# Editing a nanobody against a Bacillaceae group-specific protein

The target is a group-specific protein from Bacillaceae: MLNSLPKEVKISVTRSISSAFEKYMESIQWDEQTYAIDQFLAYWRTYAEENASWFRQLDDEIKRDPRFHEELAEKINDVIEKILNEPPTEQEIRTLNELIGRLGVDDIDYTCKMEAKYHIRRLTEQETGRRSQNGKQ

The starting nanobody, numbered sequentially along its chain, is: QVQLVESGGGLVQPGGSLRLSCVASGFTYSTFVSNWFRQAPGKEREFVAGVFTFLEITYYADSVKGRFTVSRDDAKNTVYLQMNSLKPEDTGVYYCKRIDLLDRLDLWGQGTQVTVSS

Predicted complex (target, then binder):
Amino acid sequence: MLNSLPKEVKISVTRSISSAFEKYMESIQWDEQTYAIDQFLAYWRTYAEENASWFRQLDDEIKRDPRFHEELAEKINDVIEKILNEPPTEQEIRTLNELIGRLGVDDIDYTCKMEAKYHIRRLTEQETGRRSQNGKQ
Amino acid sequence: QVQLVESGGGLVQPGGSLRLSCVASGFTYSTFVSNWFRQAPGKEREFVAGVFTFLEITYYADSVKGRFTVSRDDAKNTVYLQMNSLKPEDTGVYYCKRIDLLDRLDLWGQGTQVTVSS
């Protein structure tokens, strides 16, 4: 079912999963104790309804097919596993370490590229705010 | 160990009702798909009904539409199959199958026997 769909539809499905996962994890600040898969699923459903054209374009018959549901579950697991297993680049590691050093913050645990990029964005914003307070010279 | 446990089967007269339960023993979690299947002697296992959490909708084989209802109780981590207006052709072993995300659980229960006869 899912595997037989046009390539652009399959890409749209994959993108909706990864985008919703990133936004969900950002909303909980990558806190492992807050994470709940059912909360991610509710977030992704809303995200797909609002942002993913594949969701509207699929026939209702396909959406109600248990084979499609099983394939979609497999796809979600594969996408999330790939995200969580992708390491940050050397440049991302260097950028994050430089930010940690300049801001004097405690060391940060992260295990994947997406998490590292979240912290780079967070610390960059913190540094910009600190510069605004201190940079009136 | 995580196992799925079906219960609620039994012997019932045509036109009667049964409610099956499927509960995960042990821990679990975020169920993405819960499906009921059945198998009569000498036949292949066939889909009966299911619930797809992502869309919050239930699905039924044509042979059971209007007679069977799937429901969930998340607090008890249980999926139910309410079977009404039972017919002899509904006889078989009923299995629940569950797919959870991230734990990659793709498990079958041991089954519960449903027998519909006069």

All structures here are computer-generated, and every effect on binding is predicted from them rather than measured.

## Round 1: T31S, F52N, F54M

In the binder's CDR1 loop, T31 has no steady contact. In CDR2, F52 rests against target H69, and F54 against W44, R45 and F55. The triple edit gives a far better predicted binder and becomes the parent sequence.

S31 stays free, M54 keeps the same partners, and N52 adds a hydrogen bond to H69 as binder Y59 loses its own. An amide may suit that histidine, though no edit is isolated.

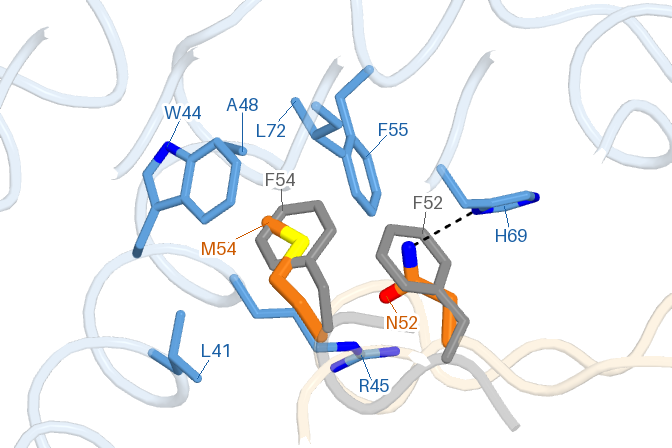
F54M and F52N near target W44, R45, F55 and H69, with old side chains gray, new ones orange and target residues blue. Each close-up shows one of several predicted models, with close polar atoms joined by dashes; the description keeps to bonds found in a majority of the models.

## Round 2: L55V

Binder L55, in CDR2, touches target F55 and L58. Valine is predicted to destabilize the complex. It keeps only F55, probably being too short to fill this hydrophobic patch.

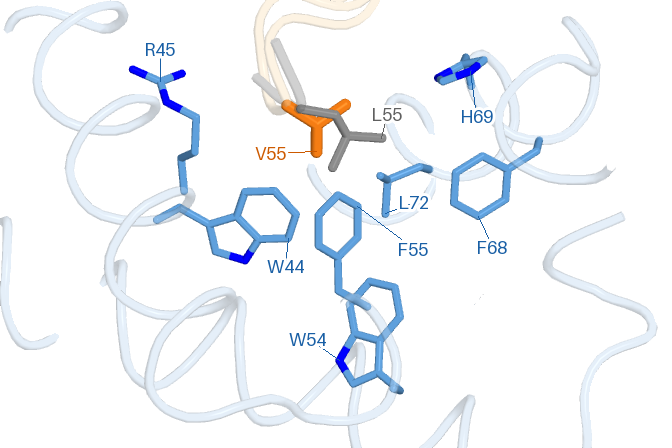
L55V near target W54, F55 and F68.

## Round 3: Y59F

CDR2's Y59 lies against target R64, P66 and H69. Removing its hydroxyl leaves predicted binding about the same, and the parent sequence stays. Phenylalanine retains all three contacts, suggesting that the ring does the work.

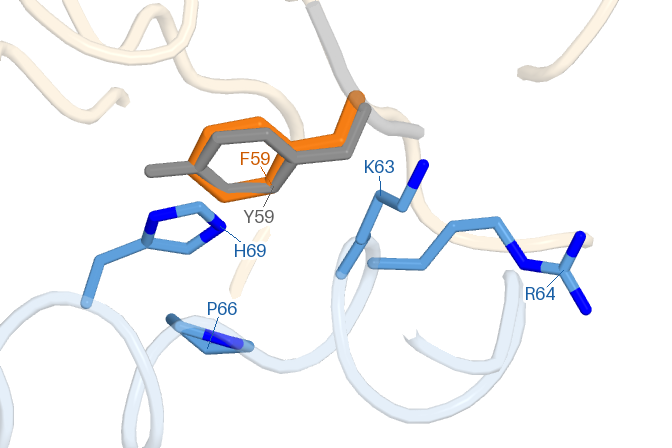
Y59F beside target R64, P66 and H69.

## Round 4: F32L, M54F, L101V

Binder F32 (CDR1) and L101 (CDR3) share target L41, A73 and I76; F32 also reaches L72, and L101 reaches I37. M54 meets W44, R45 and F55. The variant is about as likely to bind, by the model, and is not kept.

L32 loses L72, which F54 picks up while leaving target F55, and V101 retains only I37. Opposing effects could be hidden here.

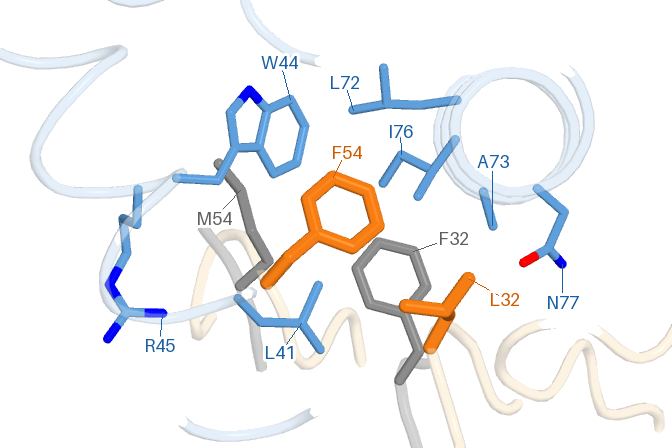
M54F and F32L near target L41, W44 and L72.

## Round 5: L101V

Now binder L101, touching target I37, L41, A73 and I76, changes alone. The edit is predicted to stabilize the complex and joins the parent sequence.

V101 keeps I37 and I76, and binder L55 gains a backbone hydrogen bond to target R45. The smaller side chain may let the loops settle better. Round 4's other edits apparently offset this benefit.

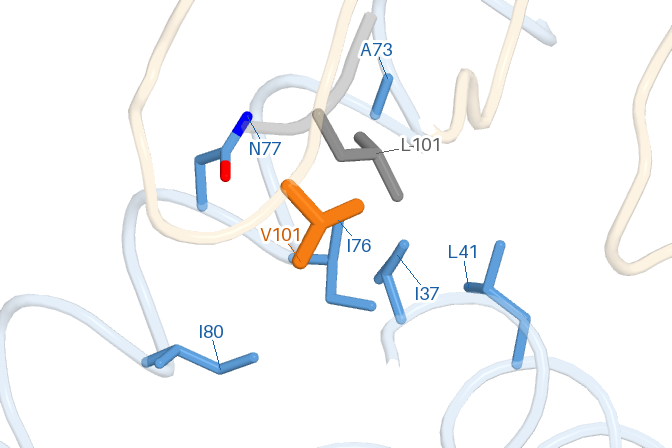
L101V among target I37, L41 and I76.

## Round 6: I99T

I99, in CDR3, leans on target E70 and A73. Threonine makes a poorer predicted binder. It only grazes both residues, so lost nonpolar contact may be the cost in this setting.

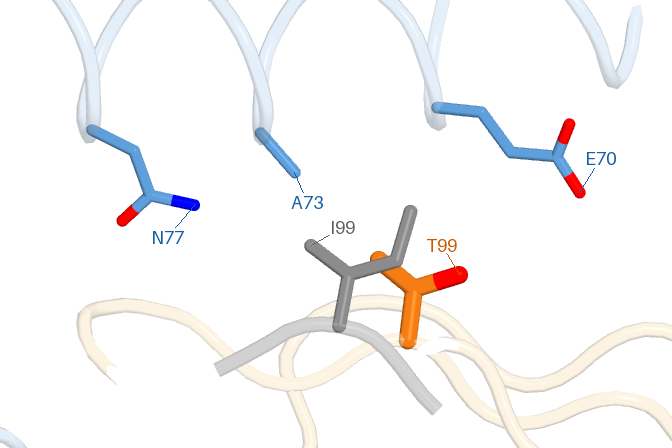
I99T beside target E70 and A73.

## Round 7: L55Y, I99N

Binder L55 touches target F55 and L58 and bonds to R45 through backbone, while I99 meets E70 and A73. By the model, this pair is far less likely to bind.

Y55 reaches target W54, F55 and F68 but loses the hydrogen bond, and N99 loses A73. The bulky ring may displace CDR2, although either edit could be responsible.

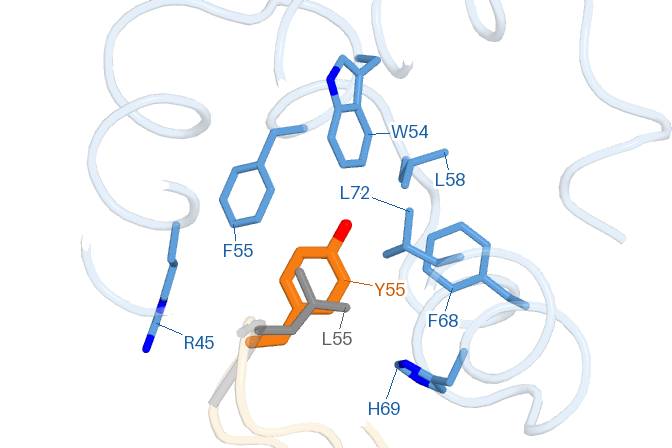
L55Y near target W54, F55 and F68.

## Round 8: Y59D, L102V

Binder Y59 covers target R64, P66 and H69. L102, in CDR3, touches Y35 and I80, with a backbone hydrogen bond to N77. The result is a far poorer predicted binder.

The model cannot place it reliably, so its contacts are unknown. Replacing a broad ring with a short, charged side chain is a plausible cause.

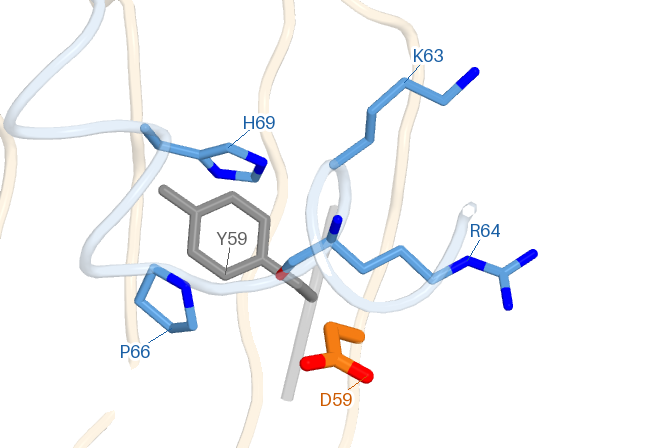
Y59D near target R64, P66 and H69.

## Round 9: L102N

A polar amide replaces binder L102 beside target Y35 and I80. Predicted stability is essentially unchanged, and the edit is not kept. N102 hydrogen-bonds to Y35 and touches I37, perhaps compensating for losing I80 and the backbone bond to N77.

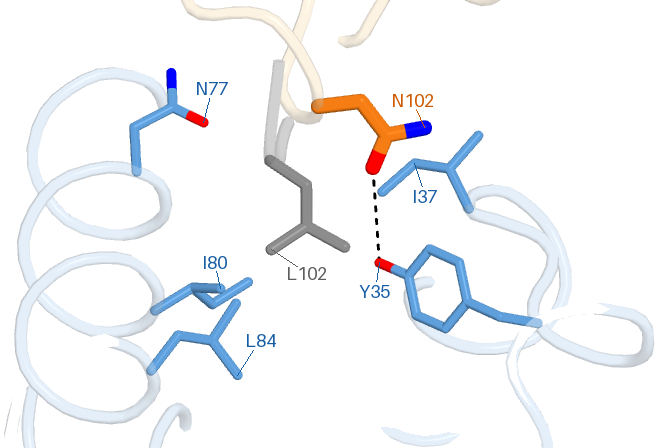
L102N near target Y35, I37 and I80.

## Round 10: M54F, D100E

Binder M54 contacts target W44, R45, W54 and F55, and CDR3's D100 makes a backbone hydrogen bond to N77. These edits yield a comparable predicted binder, so the parent sequence stands.

F54 keeps W44 and R45, while E100 merely brushes A73 and N77. Methionine therefore seems replaceable by another large nonpolar residue.

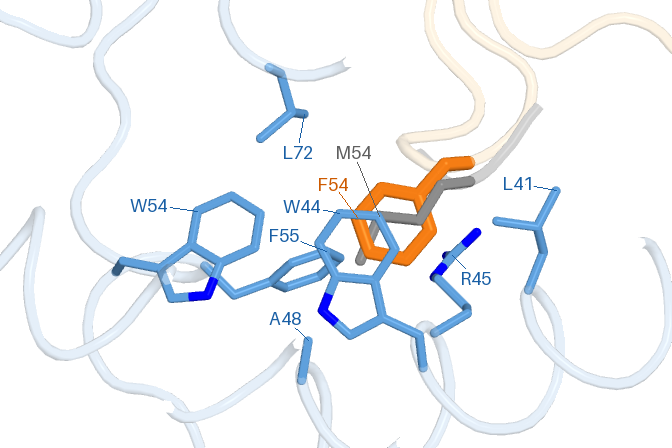
M54F near target W44, R45 and F55.

## Round 11: F32L, N52Q, M54E

Binder F32 sits among target L41, W44, L72, A73 and I76. N52 bonds to H69, and M54 meets R45 and the neighboring aromatics. Together the edits are predicted to destabilize the complex.

L32 loses W44 and L72, Q52 loses the hydrogen bond, and E54 touches W44 and I76 without forming a salt bridge to R45. Charge in these nonpolar surroundings is one likely penalty.

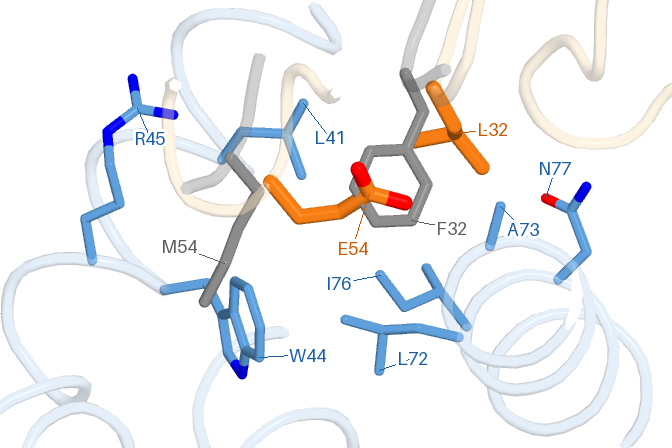
M54E and F32L near target W44, R45 and I76.

## Round 12: F32Y, Y59F, L102V

Binder F32 occupies the hydrophobic patch around target L72, Y59 covers P66, and L102 touches Y35 and I80. The model finds binding about equally likely, and nothing is carried forward.

Y32 has no steady contact, but binder S30 and S31 gain backbone hydrogen bonds to target D38, possibly in compensation. F59 adds K63, and V102 meets I37. Tolerance of L102V here points toward Y59D as round 8's problem.

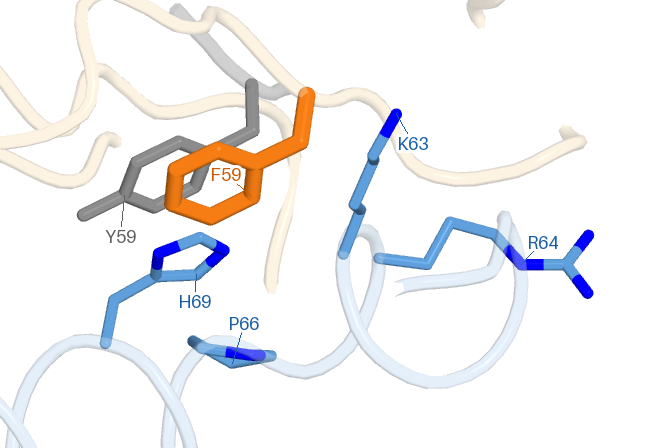
Y59F beside target K63, R64, P66 and H69.

## Round 13: S30A, F32P, T53V

Binder S30 touches target I37, F32 fills its hydrophobic patch, and T53, in CDR2, skims L41. This combination is less likely to bind, by the model.

A30 and P32 make only glancing contacts, and V53 makes no steady one. Unlike in round 12, no bonds to target D38 appear, which may leave the losses uncompensated.

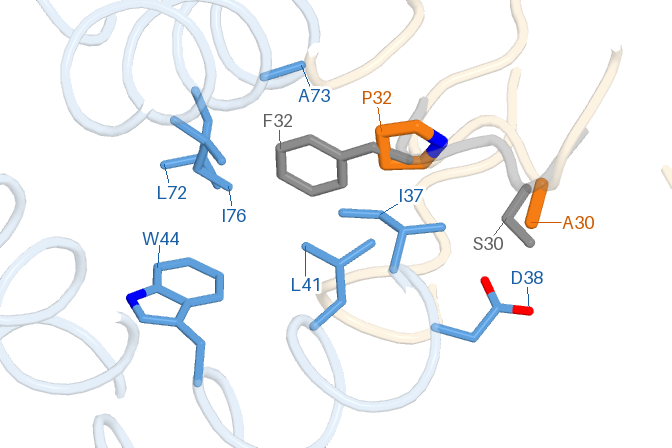
F32P and S30A near target I37, L41 and A73.

## Round 14: I57F, I99Q, L102I

CDR2's I57 touches target K63 and H69, binder I99 meets E70 and A73, and L102 contacts Y35, N77 and I80. A poorer predicted binder results.

F57 adds target F55, and Q99 hydrogen-bonds to E74 and the E70 backbone. However, I102 nearly disengages, and binder M54 loses its backbone bond to R45. These losses may outweigh the gains.

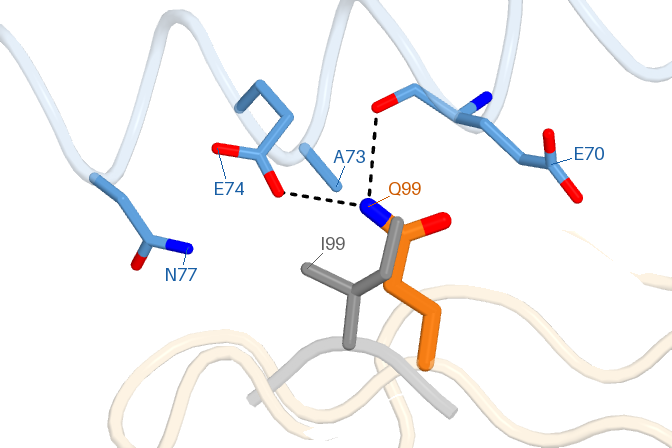
I99Q beside target E70, A73 and E74.

## Round 15: T53W

Binder T53 makes only faint contact with target L41. Tryptophan is predicted to destabilize the complex. It finds no steady partner, and neighboring M54 loses target W54 and its bond to R45, suggesting that the bulk disturbs CDR2.

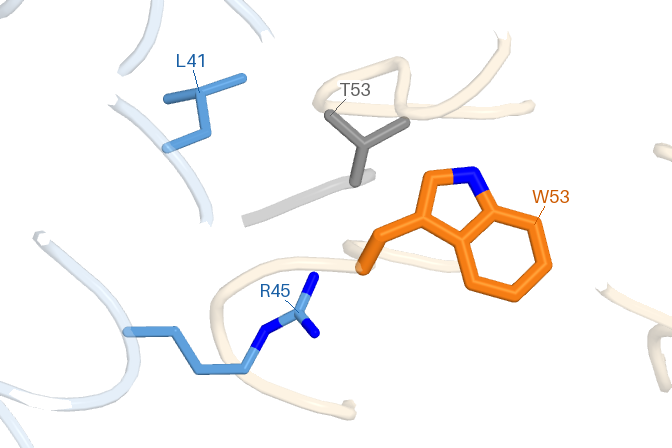
T53W near target L41 and R45.

## Round 16: I99T, D100Y

Binder I99 rests against target E70 and A73, and D100 bonds to N77 through backbone. The pair is more likely to bind, by the model, and enters the parent sequence.

T99 grazes A73 and Y100 has no steady partner, while binder Y29 gains target I37 and D38, and V101 gains L41. Since I99T alone was unfavorable, D100Y probably helps, by itself or jointly. Removing negative charge near an acidic helix could matter, but direct contacts do not explain the gain.

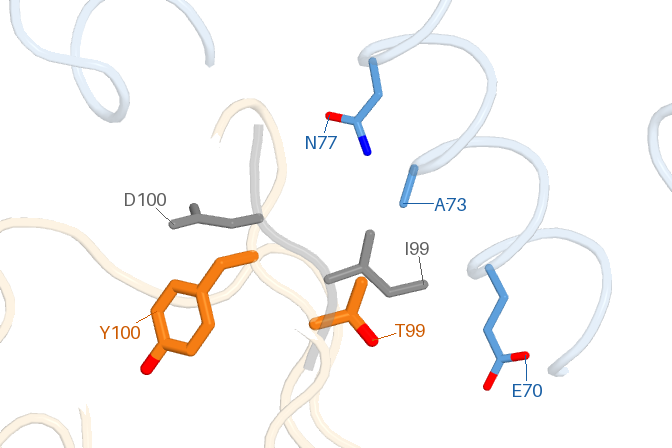
I99T and D100Y near target E70, A73 and N77.

## Round 17: S30K, F32Y

Binder S30 now has a backbone hydrogen bond to target D38, and F32 touches W44, L72, A73 and I76. These edits make a better predicted binder, the new parent sequence.

K30 keeps the bond and also lies against D38. Y32 has no steady contact, while binder S31 gains backbone and side-chain bonds to D38 and touches L41. As in round 12, tyrosine may shift CDR1 toward D38, whose charge could also suit lysine.

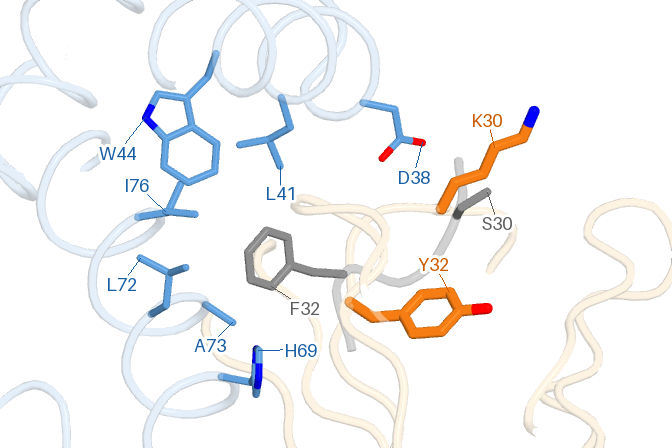
F32Y and S30K near target D38, L41 and L72.

## Round 18: V33A, T99I

CDR1's V33 touches target H69 and E70, while binder T99 only brushes E70 and A73. The edits are predicted to destabilize the complex greatly.

A33 has no steady contact, and I99 remains marginal. Binder Y32 engages target H69 and A73, and S31 loses D38 and L41. V33 may hold CDR1 in position, though its edit is not isolated.

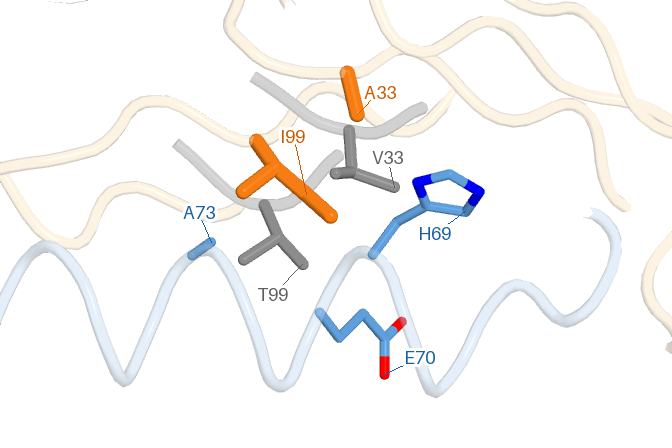
V33A and T99I near target H69, E70 and A73.

## What this target wants from a binder

The round 17 design is the best overall and a far better predicted binder than the start. It carries S30K, T31S, F32Y, F52N, F54M, I99T, D100Y and L101V.

Its sequence is: QVQLVESGGGLVQPGGSLRLSCVASGFTYKSYVSNWFRQAPGKEREFVAGVNTMLEITYYADSVKGRFTVSRDDAKNTVYLQMNSLKPEDTGVYYCKRTYVLDRLDLWGQGTQVTVSS

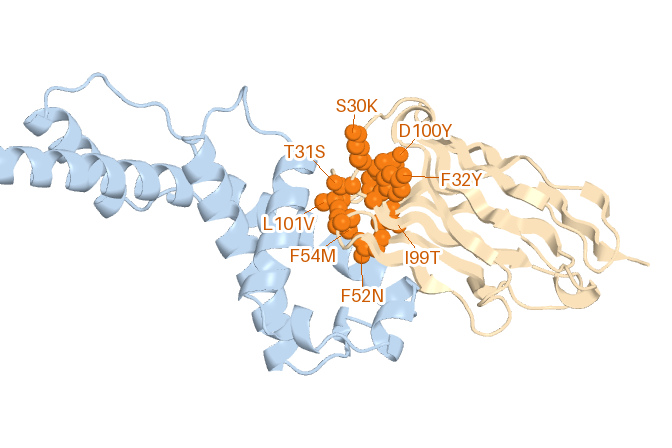
The final complex, with the target pale blue, the binder pale orange and side chains changed from the start as orange spheres.

The predictions favor nonpolar side chains of the right size against the target's helices: methionine or phenylalanine at binder position 54, leucine at 55, valine at 101, probably valine at 33, and an aromatic ring at 59 over target P66.

Polar contacts complete the modelled interface. Binder K30 and S31 hold target D38, and N52 bonds to H69. The unedited binder residues E56, D62, K97 and R104 form salt bridges with target R45, R64, E70 and E74/D78, respectively. Binder position 102 tolerates some variety, while the choices at 32 and 99 depend on their neighbors.

The predictions argue against shortening binder L55 or putting tryptophan at 53. Less certainly, since these came with other edits, they disfavor acids at 54 or 59, tyrosine at 55, proline at 32 and alanine at 33.